# Shaping a minibinder for a caspase family protein

Our target is a caspase family protein from Muribaculaceae, possibly just one domain of it: MSDTFALIIGNNSYFEPFNLNNAIFDAQAIKNVFVNLGYDVVEYYDVDIAHIVEVLRVIKEKIKNYKHFILYYAGHGMECRGINYLPAIDCQLQFADEYSLSHQSIGLNEIMKILNENTEM

The site combines a strand available for backbone pairing, a largely hydrophobic helix face and the surrounding loops.

We start from this 94-residue minibinder: MRRRRRYDVGGGVRIYDPLHFALILSDPSEEAERIARLIVRYMRELMRARAKRRNEEDRDAKYRLDFDVEEGDYRRRQVIIRFRDERRRRRRRR

Folding the sequences together gives this model.
Amino acid sequence: MSDTFALIIGNNSYFEPFNLNNAIFDAQAIKNVFVNLGYDVVEYYDVDIAHIVEVLRVIKEKIKNYKHFILYYAGHGMECRGINYLPAIDCQLQFADEYSLSHQSIGLNEIMKILNENTEM
Amino acid sequence: MRRRRRYDVGGGVRIYDPLHFALILSDPSEEAERIARLIVRYMRELMRARAKRRNEEDRDAKYRLDFDVEEGDYRRRQVIIRFRDERRRRRRRR
């Protein structure tokens, strides 16, 4: 078991016209670097709304069990009223507002809250 | 001058495209800094290669990638690295 856990997220398949071509490739390239360094890696590609809770649960569980935890994300980023969001692939980006982003995206504020609750590391 | 293109969807929402980031959780250490620097170096190499390939494919385009790297406070046991793809564009006279 490594001292380092890496969670990898790469999203391409957003609804048109927001689809991307390189985010999954970039995430896989970073994953390979981490695997070669001997890190424990979990990877998610094209994360949809239904799986956001699982991603957040994995982060919360892993930050307690490793000396170093890395989250790497490649995809669209959105900002509303000072909050940064990492949209799921089925987020309605063209109609996005604060309410829909909070329910259709991983919020960086949520990740930071998990960090603050688990700072015993 | 920073401009929102067709990705500005209103309602105070901004889309930044594409976003790469890494969040590193550890006690402040040489290892955490080394991991952060490795990610920065590797992503710079990937983005430079992508820009070079696009400039070869589109003879009229001049792509330059600039990276903004934001590092967190190590005393709070995190490092945040963000990359934003900003390209030099032909001027639009408006």

Its first two strands run along the target from Phe69 to Glu79, while its first helix lies against target Ile30, Val33 and Phe34. All the structures and binding effects here are computed, and would need confirming by experiment. Each mutant is made from the best binder so far, which we call the parent sequence.

## 1. Pro18→Lys, Leu19→Ile and Phe21→Leu

Judged against the parent sequence, these swaps confer no clear change in predicted binding. Lys18 gains a salt bridge to target Asp26, Ile19 reaches target Tyr73, and Leu21 trades target Leu71 and Leu108 for Leu86. Gains and losses may cancel, and we keep the parent.

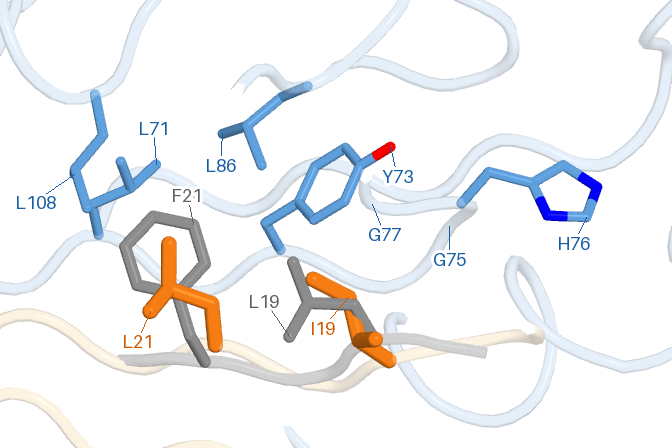
Leu19→Ile and Phe21→Leu, with old side chains gray, new ones orange, and target residues, including Tyr73 and Leu86, blue. Each close-up shows one of several predicted models, with close polar atoms joined by dashes; the text goes by what most predictions agree on, which may be fewer bonds.

## 2. Arg14→His, Asp17→Leu and Ser29→Asn

Against the parent sequence, this mutant likely ties on modelled binding, and is set aside. His14 keeps the backbone hydrogen bond to target Glu79 but loses the salt bridge. Leu17 picks up target Phe18 and His76, while Asn29, like the serine, only grazes target His68.

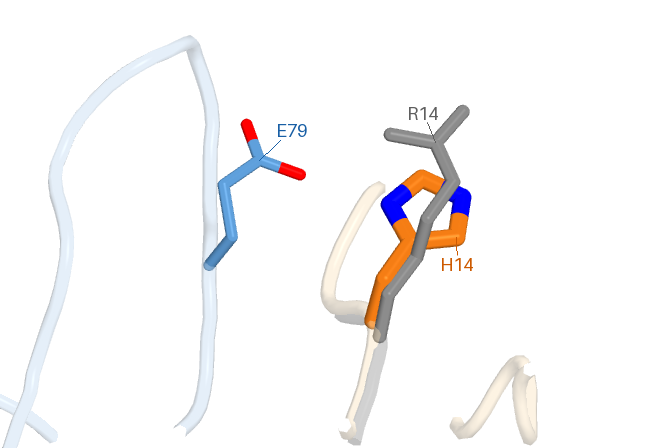
Arg14→His beside target Glu79.

## 3. Ile15→Leu

So here's the deal with Ile15→Leu: it is predicted to bind about the same. Both hydrophobic side chains rest on target Phe18 and Met78. Leucine also reaches target His76, without evident benefit, so isoleucine stays.

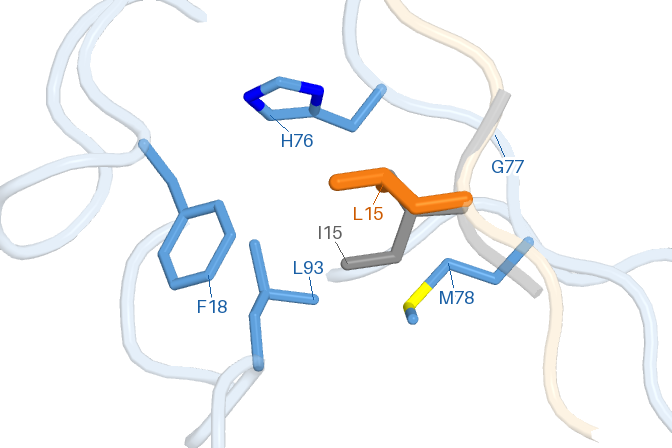
Ile15→Leu among target Phe18, His76 and Met78.

## 4. Asp17→Phe

Compared with the parent sequence, Asp17→Phe leaves predicted binding essentially unchanged. The aspartate in this binder loop brushes target Leu20, whereas the ring lies against target Phe18 and His76. Leucine made those contacts too, and neither swap is kept.

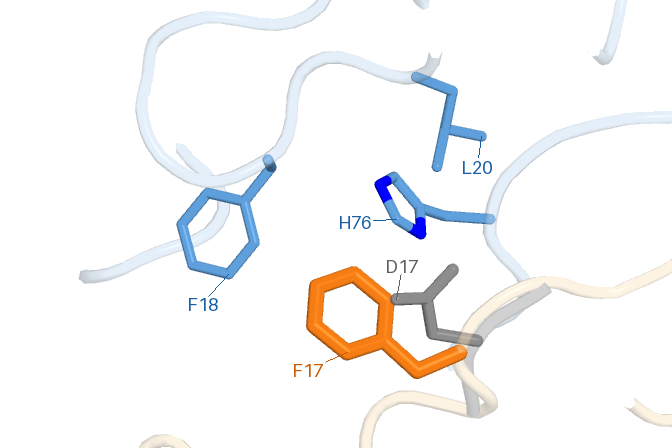
Asp17→Phe near target Phe18, Leu20 and His76.

## 5. Arg77→Thr

Arg77→Thr likely ties with the parent sequence on computed binding. The loop arginine hardly reaches target Thr119, and threonine makes no lasting contact, so little seems to be at stake. The parent stands.

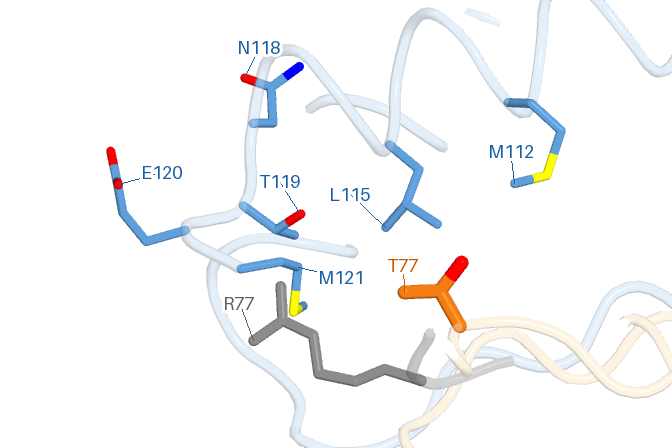
Arg77→Thr with target Thr119 and its neighbours.

## 6. Leu19→Phe, Asp27→Glu and Gln78→Thr

Here's the deal with this mutant: it is predicted to bind better, and becomes the parent sequence. On the second strand, Phe19 keeps the backbone bond to target Gly75 and extends its packing from Gly77 to Tyr73, His76 and Leu86.

Glu27 skims target Glu120, Thr78 retains target Met112 but loses Leu115, and binder Glu31 gains a hydrogen bond to target His68. The broad ring is a plausible contributor, but this mutant alone cannot assign credit.

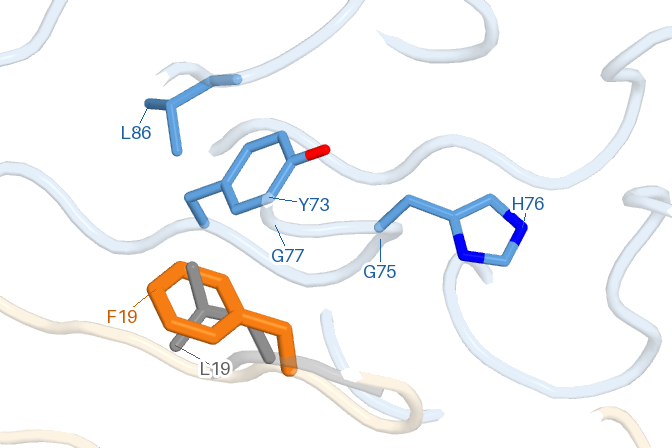
Leu19→Phe with target Tyr73, His76 and Leu86.

## 7. Ile39→Trp

Judged against the parent sequence, Ile39→Trp confers greatly diminished binding in the prediction, and is dropped. Isoleucine projects from the first helix onto target Phe34 and Ile70. Tryptophan may be too bulky there, but this mutant cannot be placed reliably, so its contacts are unknown.

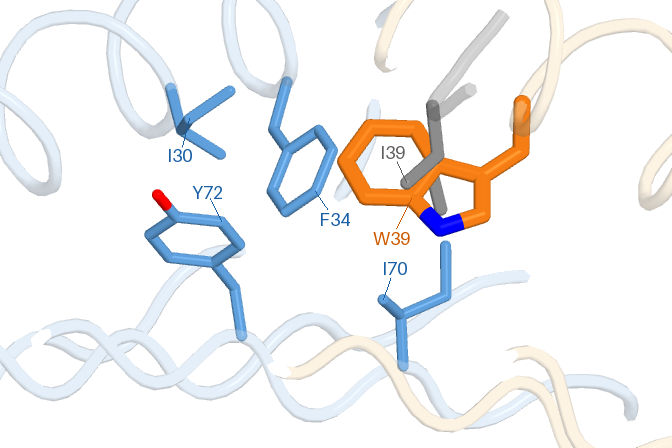
Ile39→Trp with target Ile30, Phe34, Ile70 and Tyr72.

## 8. Glu27→Gln

Against the parent sequence, Glu27→Gln is a likely tie on predicted binding. Neutralizing this loop residue removes a faint contact with target Glu120, and binder Glu31 no longer sits near the like-charged target Asp3. Neither seems to matter much, so Glu27 stays.

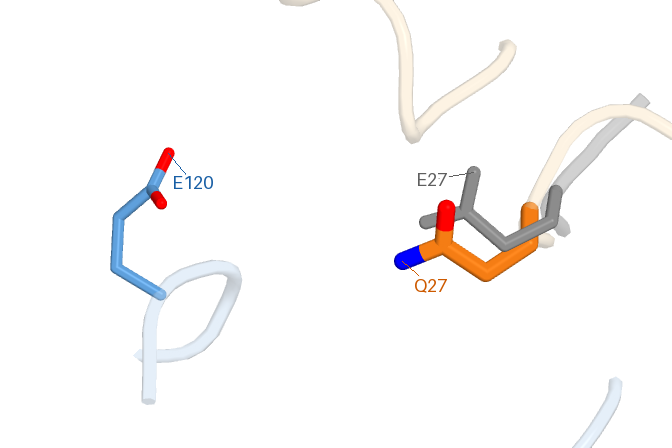
Glu27→Gln near target Glu120.

## 9. Tyr42→Leu

The story with Tyr42→Leu is that it is expected to bind better, and we carry it forward. Both residues meet target Ile30 and Val33, but now binder Leu46, a helical turn along, also reaches Ile30. Perhaps the smaller, nonpolar side chain lets the helices settle together.

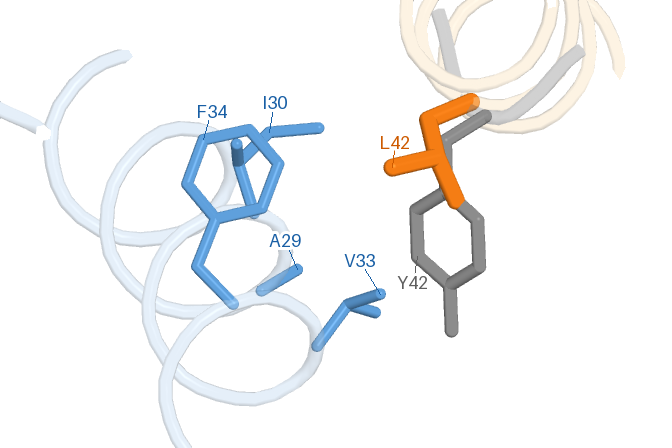
Tyr42→Leu facing target Ile30 and Val33.

## 10. Arg14→Tyr

Relative to the parent sequence, Arg14→Tyr confers no real change in computed binding, and is not kept. Either residue bonds to target Glu79 through the backbone, which may explain why this strand position tolerates such different side chains.

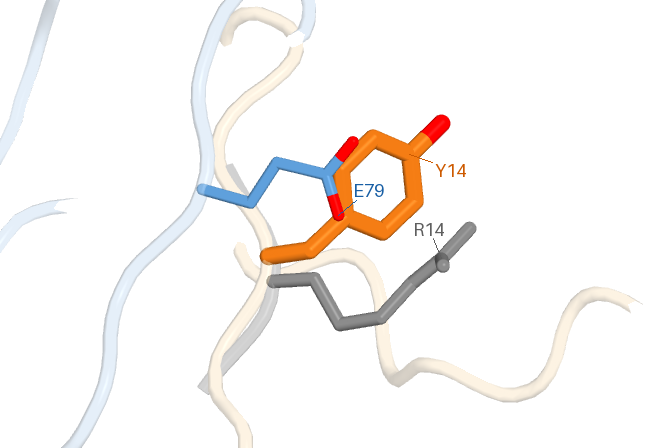
Arg14→Tyr beside target Glu79.

## 11. Tyr7→Ile

Tyr7→Ile likely draws with the parent sequence on predicted binding. Neither loop residue holds a steady contact with the target here. Binder Tyr16 gains packing against target Gly77, to no apparent effect, and we retain Tyr7.

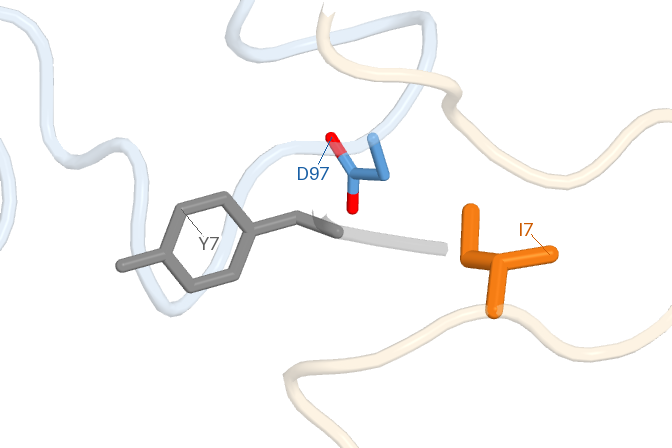
Tyr7→Ile near target Asp97, with the old binder laid onto the new pose.

## 12. Ala32→Arg

So here's the deal with Ala32→Arg: it is modelled to bind better, and joins the parent sequence. Both versions of this helix residue only graze target His68, so local contacts don't explain the gain. Elsewhere, binder Tyr16 meets target Gly77 and binder Tyr74 meets target Asn116, suggesting an indirect effect.

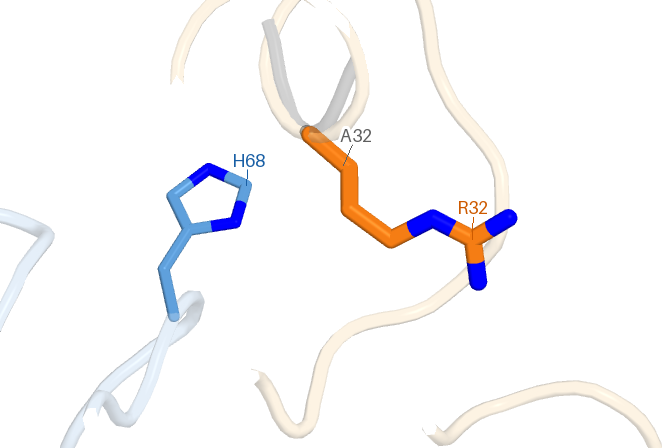
Ala32→Arg near target His68.

## 13. Phe21→Gln

Judged against the parent sequence, Phe21→Gln confers improved predicted binding, and we keep it. Glutamine preserves the backbone bond to target Tyr73 but gives up the ring's packing on target Leu71, Tyr73 and Leu108.

Meanwhile, binder Ala22 and Ile39 reach target Tyr72, and binder Arg53 hydrogen-bonds to target Asn22. Removing the ring may let strand and helix seat better overall.

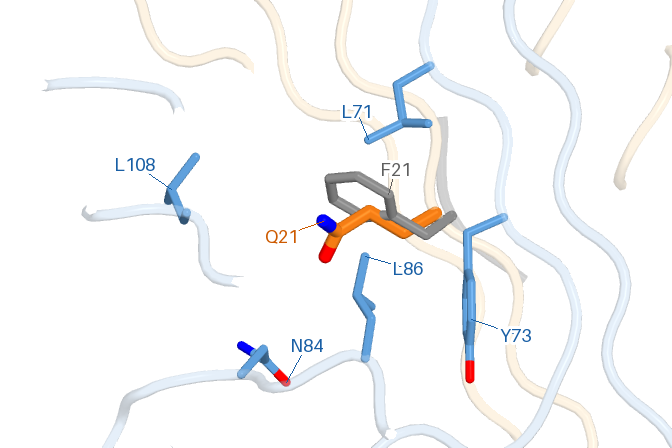
Phe21→Gln among target Leu71, Tyr73 and Leu108.

## 14. Pro18→Tyr, Leu25→Ala and Ile81→Phe

Against the parent sequence, this mutant likely loses on modelled binding, and is discarded. Tyr18 adds a hydrogen bond to target Asp26, Ala25 trades target Ile63 for Leu115, and binder position 81 stays off the interface. Binder Ile39 and Arg53 let go of target Tyr72 and Asn22, respectively. Shortening Leu25 could be costly, but no swap is isolated.

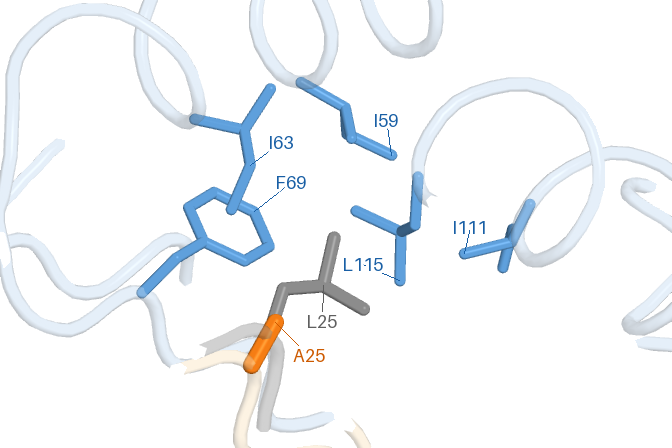
Leu25→Ala with target Ile63, Phe69 and Leu115.

## 15. Ile39→Leu

Here's the deal with Ile39→Leu: it is predicted to bind worse, so isoleucine stays. Leucine still touches target Phe34 but loses Tyr72, and binder His20 and Ala22 lose that ring too. His20 also drops its hydrogen bond to target Asp26. Since side-chain size is unchanged, branching seems to matter.

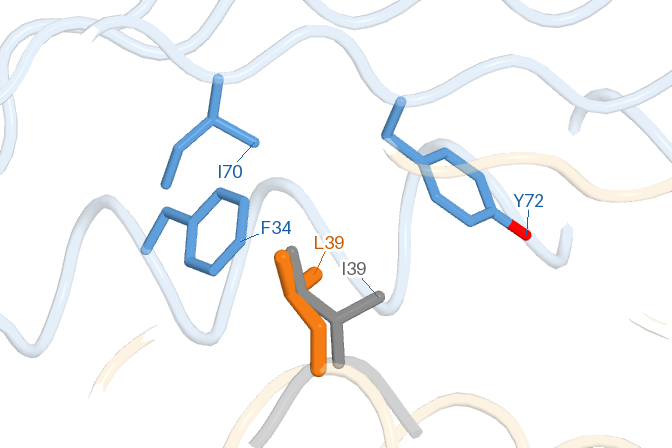
Ile39→Leu with target Phe34, Ile70 and Tyr72.

## 16. Phe19→Leu

Compared with the parent sequence, Phe19→Leu confers diminished computed binding. The backbone bond to target Gly75 survives, but packing against target Tyr73, His76, Gly77 and Leu86 disappears. This reversal isolates one swap from mutant 6 and supports a role for the ring, which we keep.

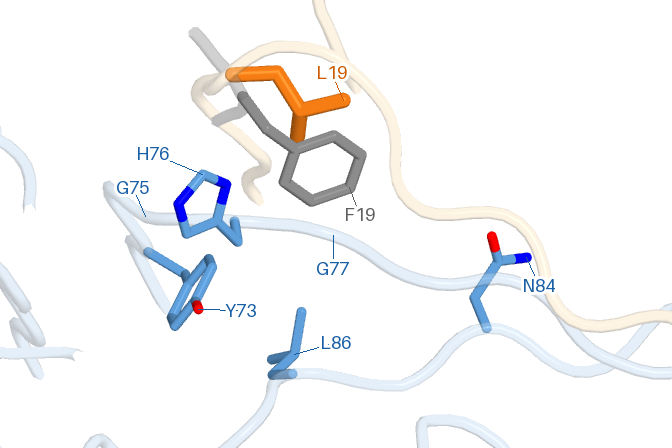
Phe19→Leu with target Tyr73, His76 and Leu86.

## 17. Ile24→Leu, Met43→Phe and Thr78→Ser

Against the parent sequence, this mutant likely loses by a wide margin on predicted binding, and is dropped. Binder positions 24 and 78 remain marginal contacts, and Phe43 meets target Tyr72 as methionine does. However, binder Ala22 and Ile39 lose Tyr72, and binder Arg53 loses target Asn22. A rigid ring might crowd this junction, though any of the swaps could be responsible.

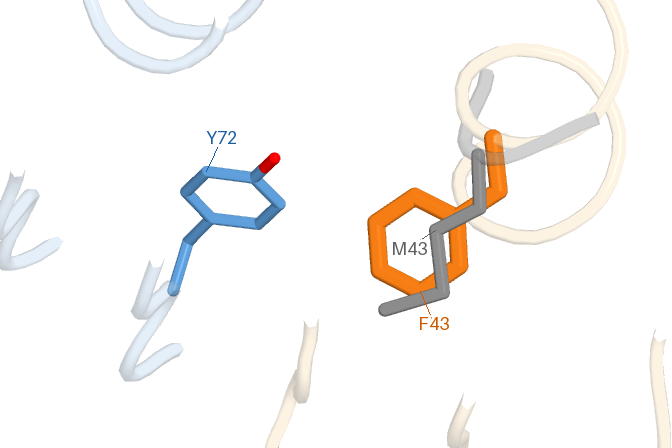
Met43→Phe beside target Tyr72.

## 18. Val13→Ser

The story with Val13→Ser is that it is expected to bind worse. The loop valine nestles among target Cys80, Ala96, Asp97 and Leu101. Serine packs only against Cys80, and its new hydrogen bond to the Ala96 backbone apparently cannot replace the nonpolar contact. Valine stays.

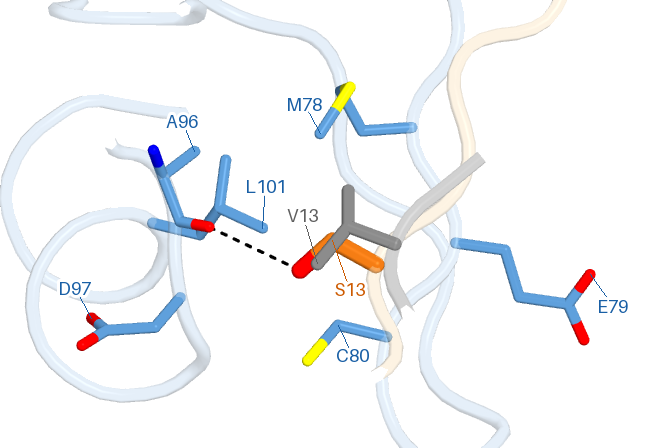
Val13→Ser among target Cys80, Ala96, Asp97 and Leu101.

## 19. Ile39→Trp

Judged against the present parent sequence, Ile39→Trp again confers greatly diminished predicted binding, and is rejected. Tryptophan keeps target Tyr72 but exchanges Phe34 for Ile30, while binder Ala22 loses Tyr72 and binder Ile15 loses target His76. Its bulk probably disturbs the fit of helix and strands.

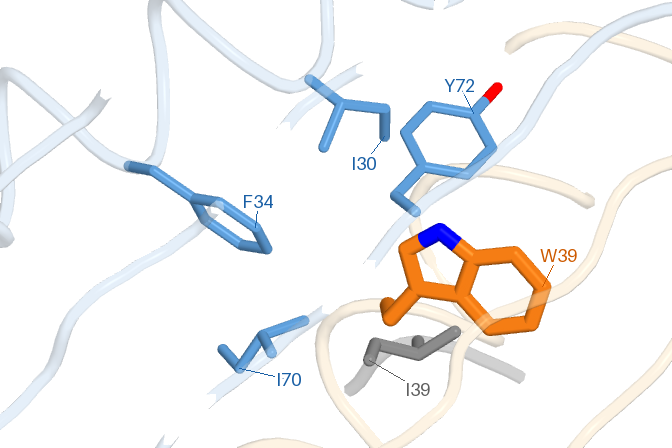
Ile39→Trp among target Ile30, Phe34 and Tyr72.

## What this target wants

Our best design is mutant 13, which carries Leu19→Phe, Phe21→Gln, Asp27→Glu, Ala32→Arg, Tyr42→Leu and Gln78→Thr. Its interface is confidently modelled, and it is predicted to bind far better than the start.

Here is its sequence: MRRRRRYDVGGGVRIYDPFHQALILSEPSEERERIARLIVRLMRELMRARAKRRNEEDRDAKYRLDFDVEEGDYRRRTVIIRFRDERRRRRRRR

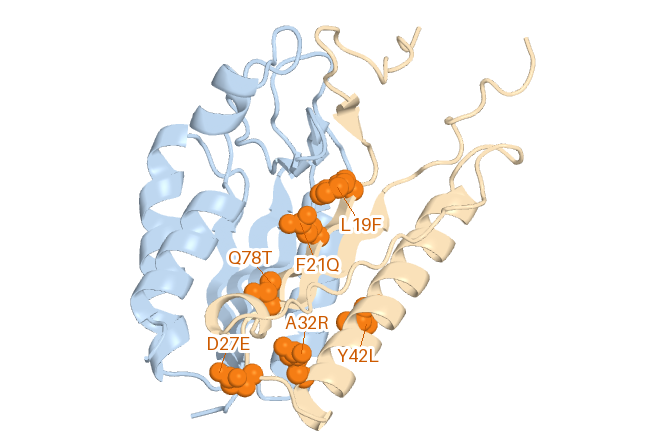
The whole final complex, with the target pale blue, the binder pale orange and side chains that differ from the start as orange spheres.

The predictions favor a binder whose positions 14, 16, 19, 21, 23 and 25 pair with the target backbone. Around that framework, they favor a nonpolar valine at 13, an aromatic ring at 19, and glutamine over phenylalanine at 21. On the binder's helix, they prefer isoleucine at 39, against target Phe34 and Tyr72, and leucine at 42, against target Ile30 and Val33. Arginine at 32 also helps, for unclear reasons.

The swaps tried at binder positions 7, 14, 15, 17 and 77 make little predicted difference. Binder Leu25 and Met43 are prudent to keep, although neither is tested alone. Above all, the predictions argue against a small polar residue at 13, losing the ring at 19, and added bulk or altered branching at 39.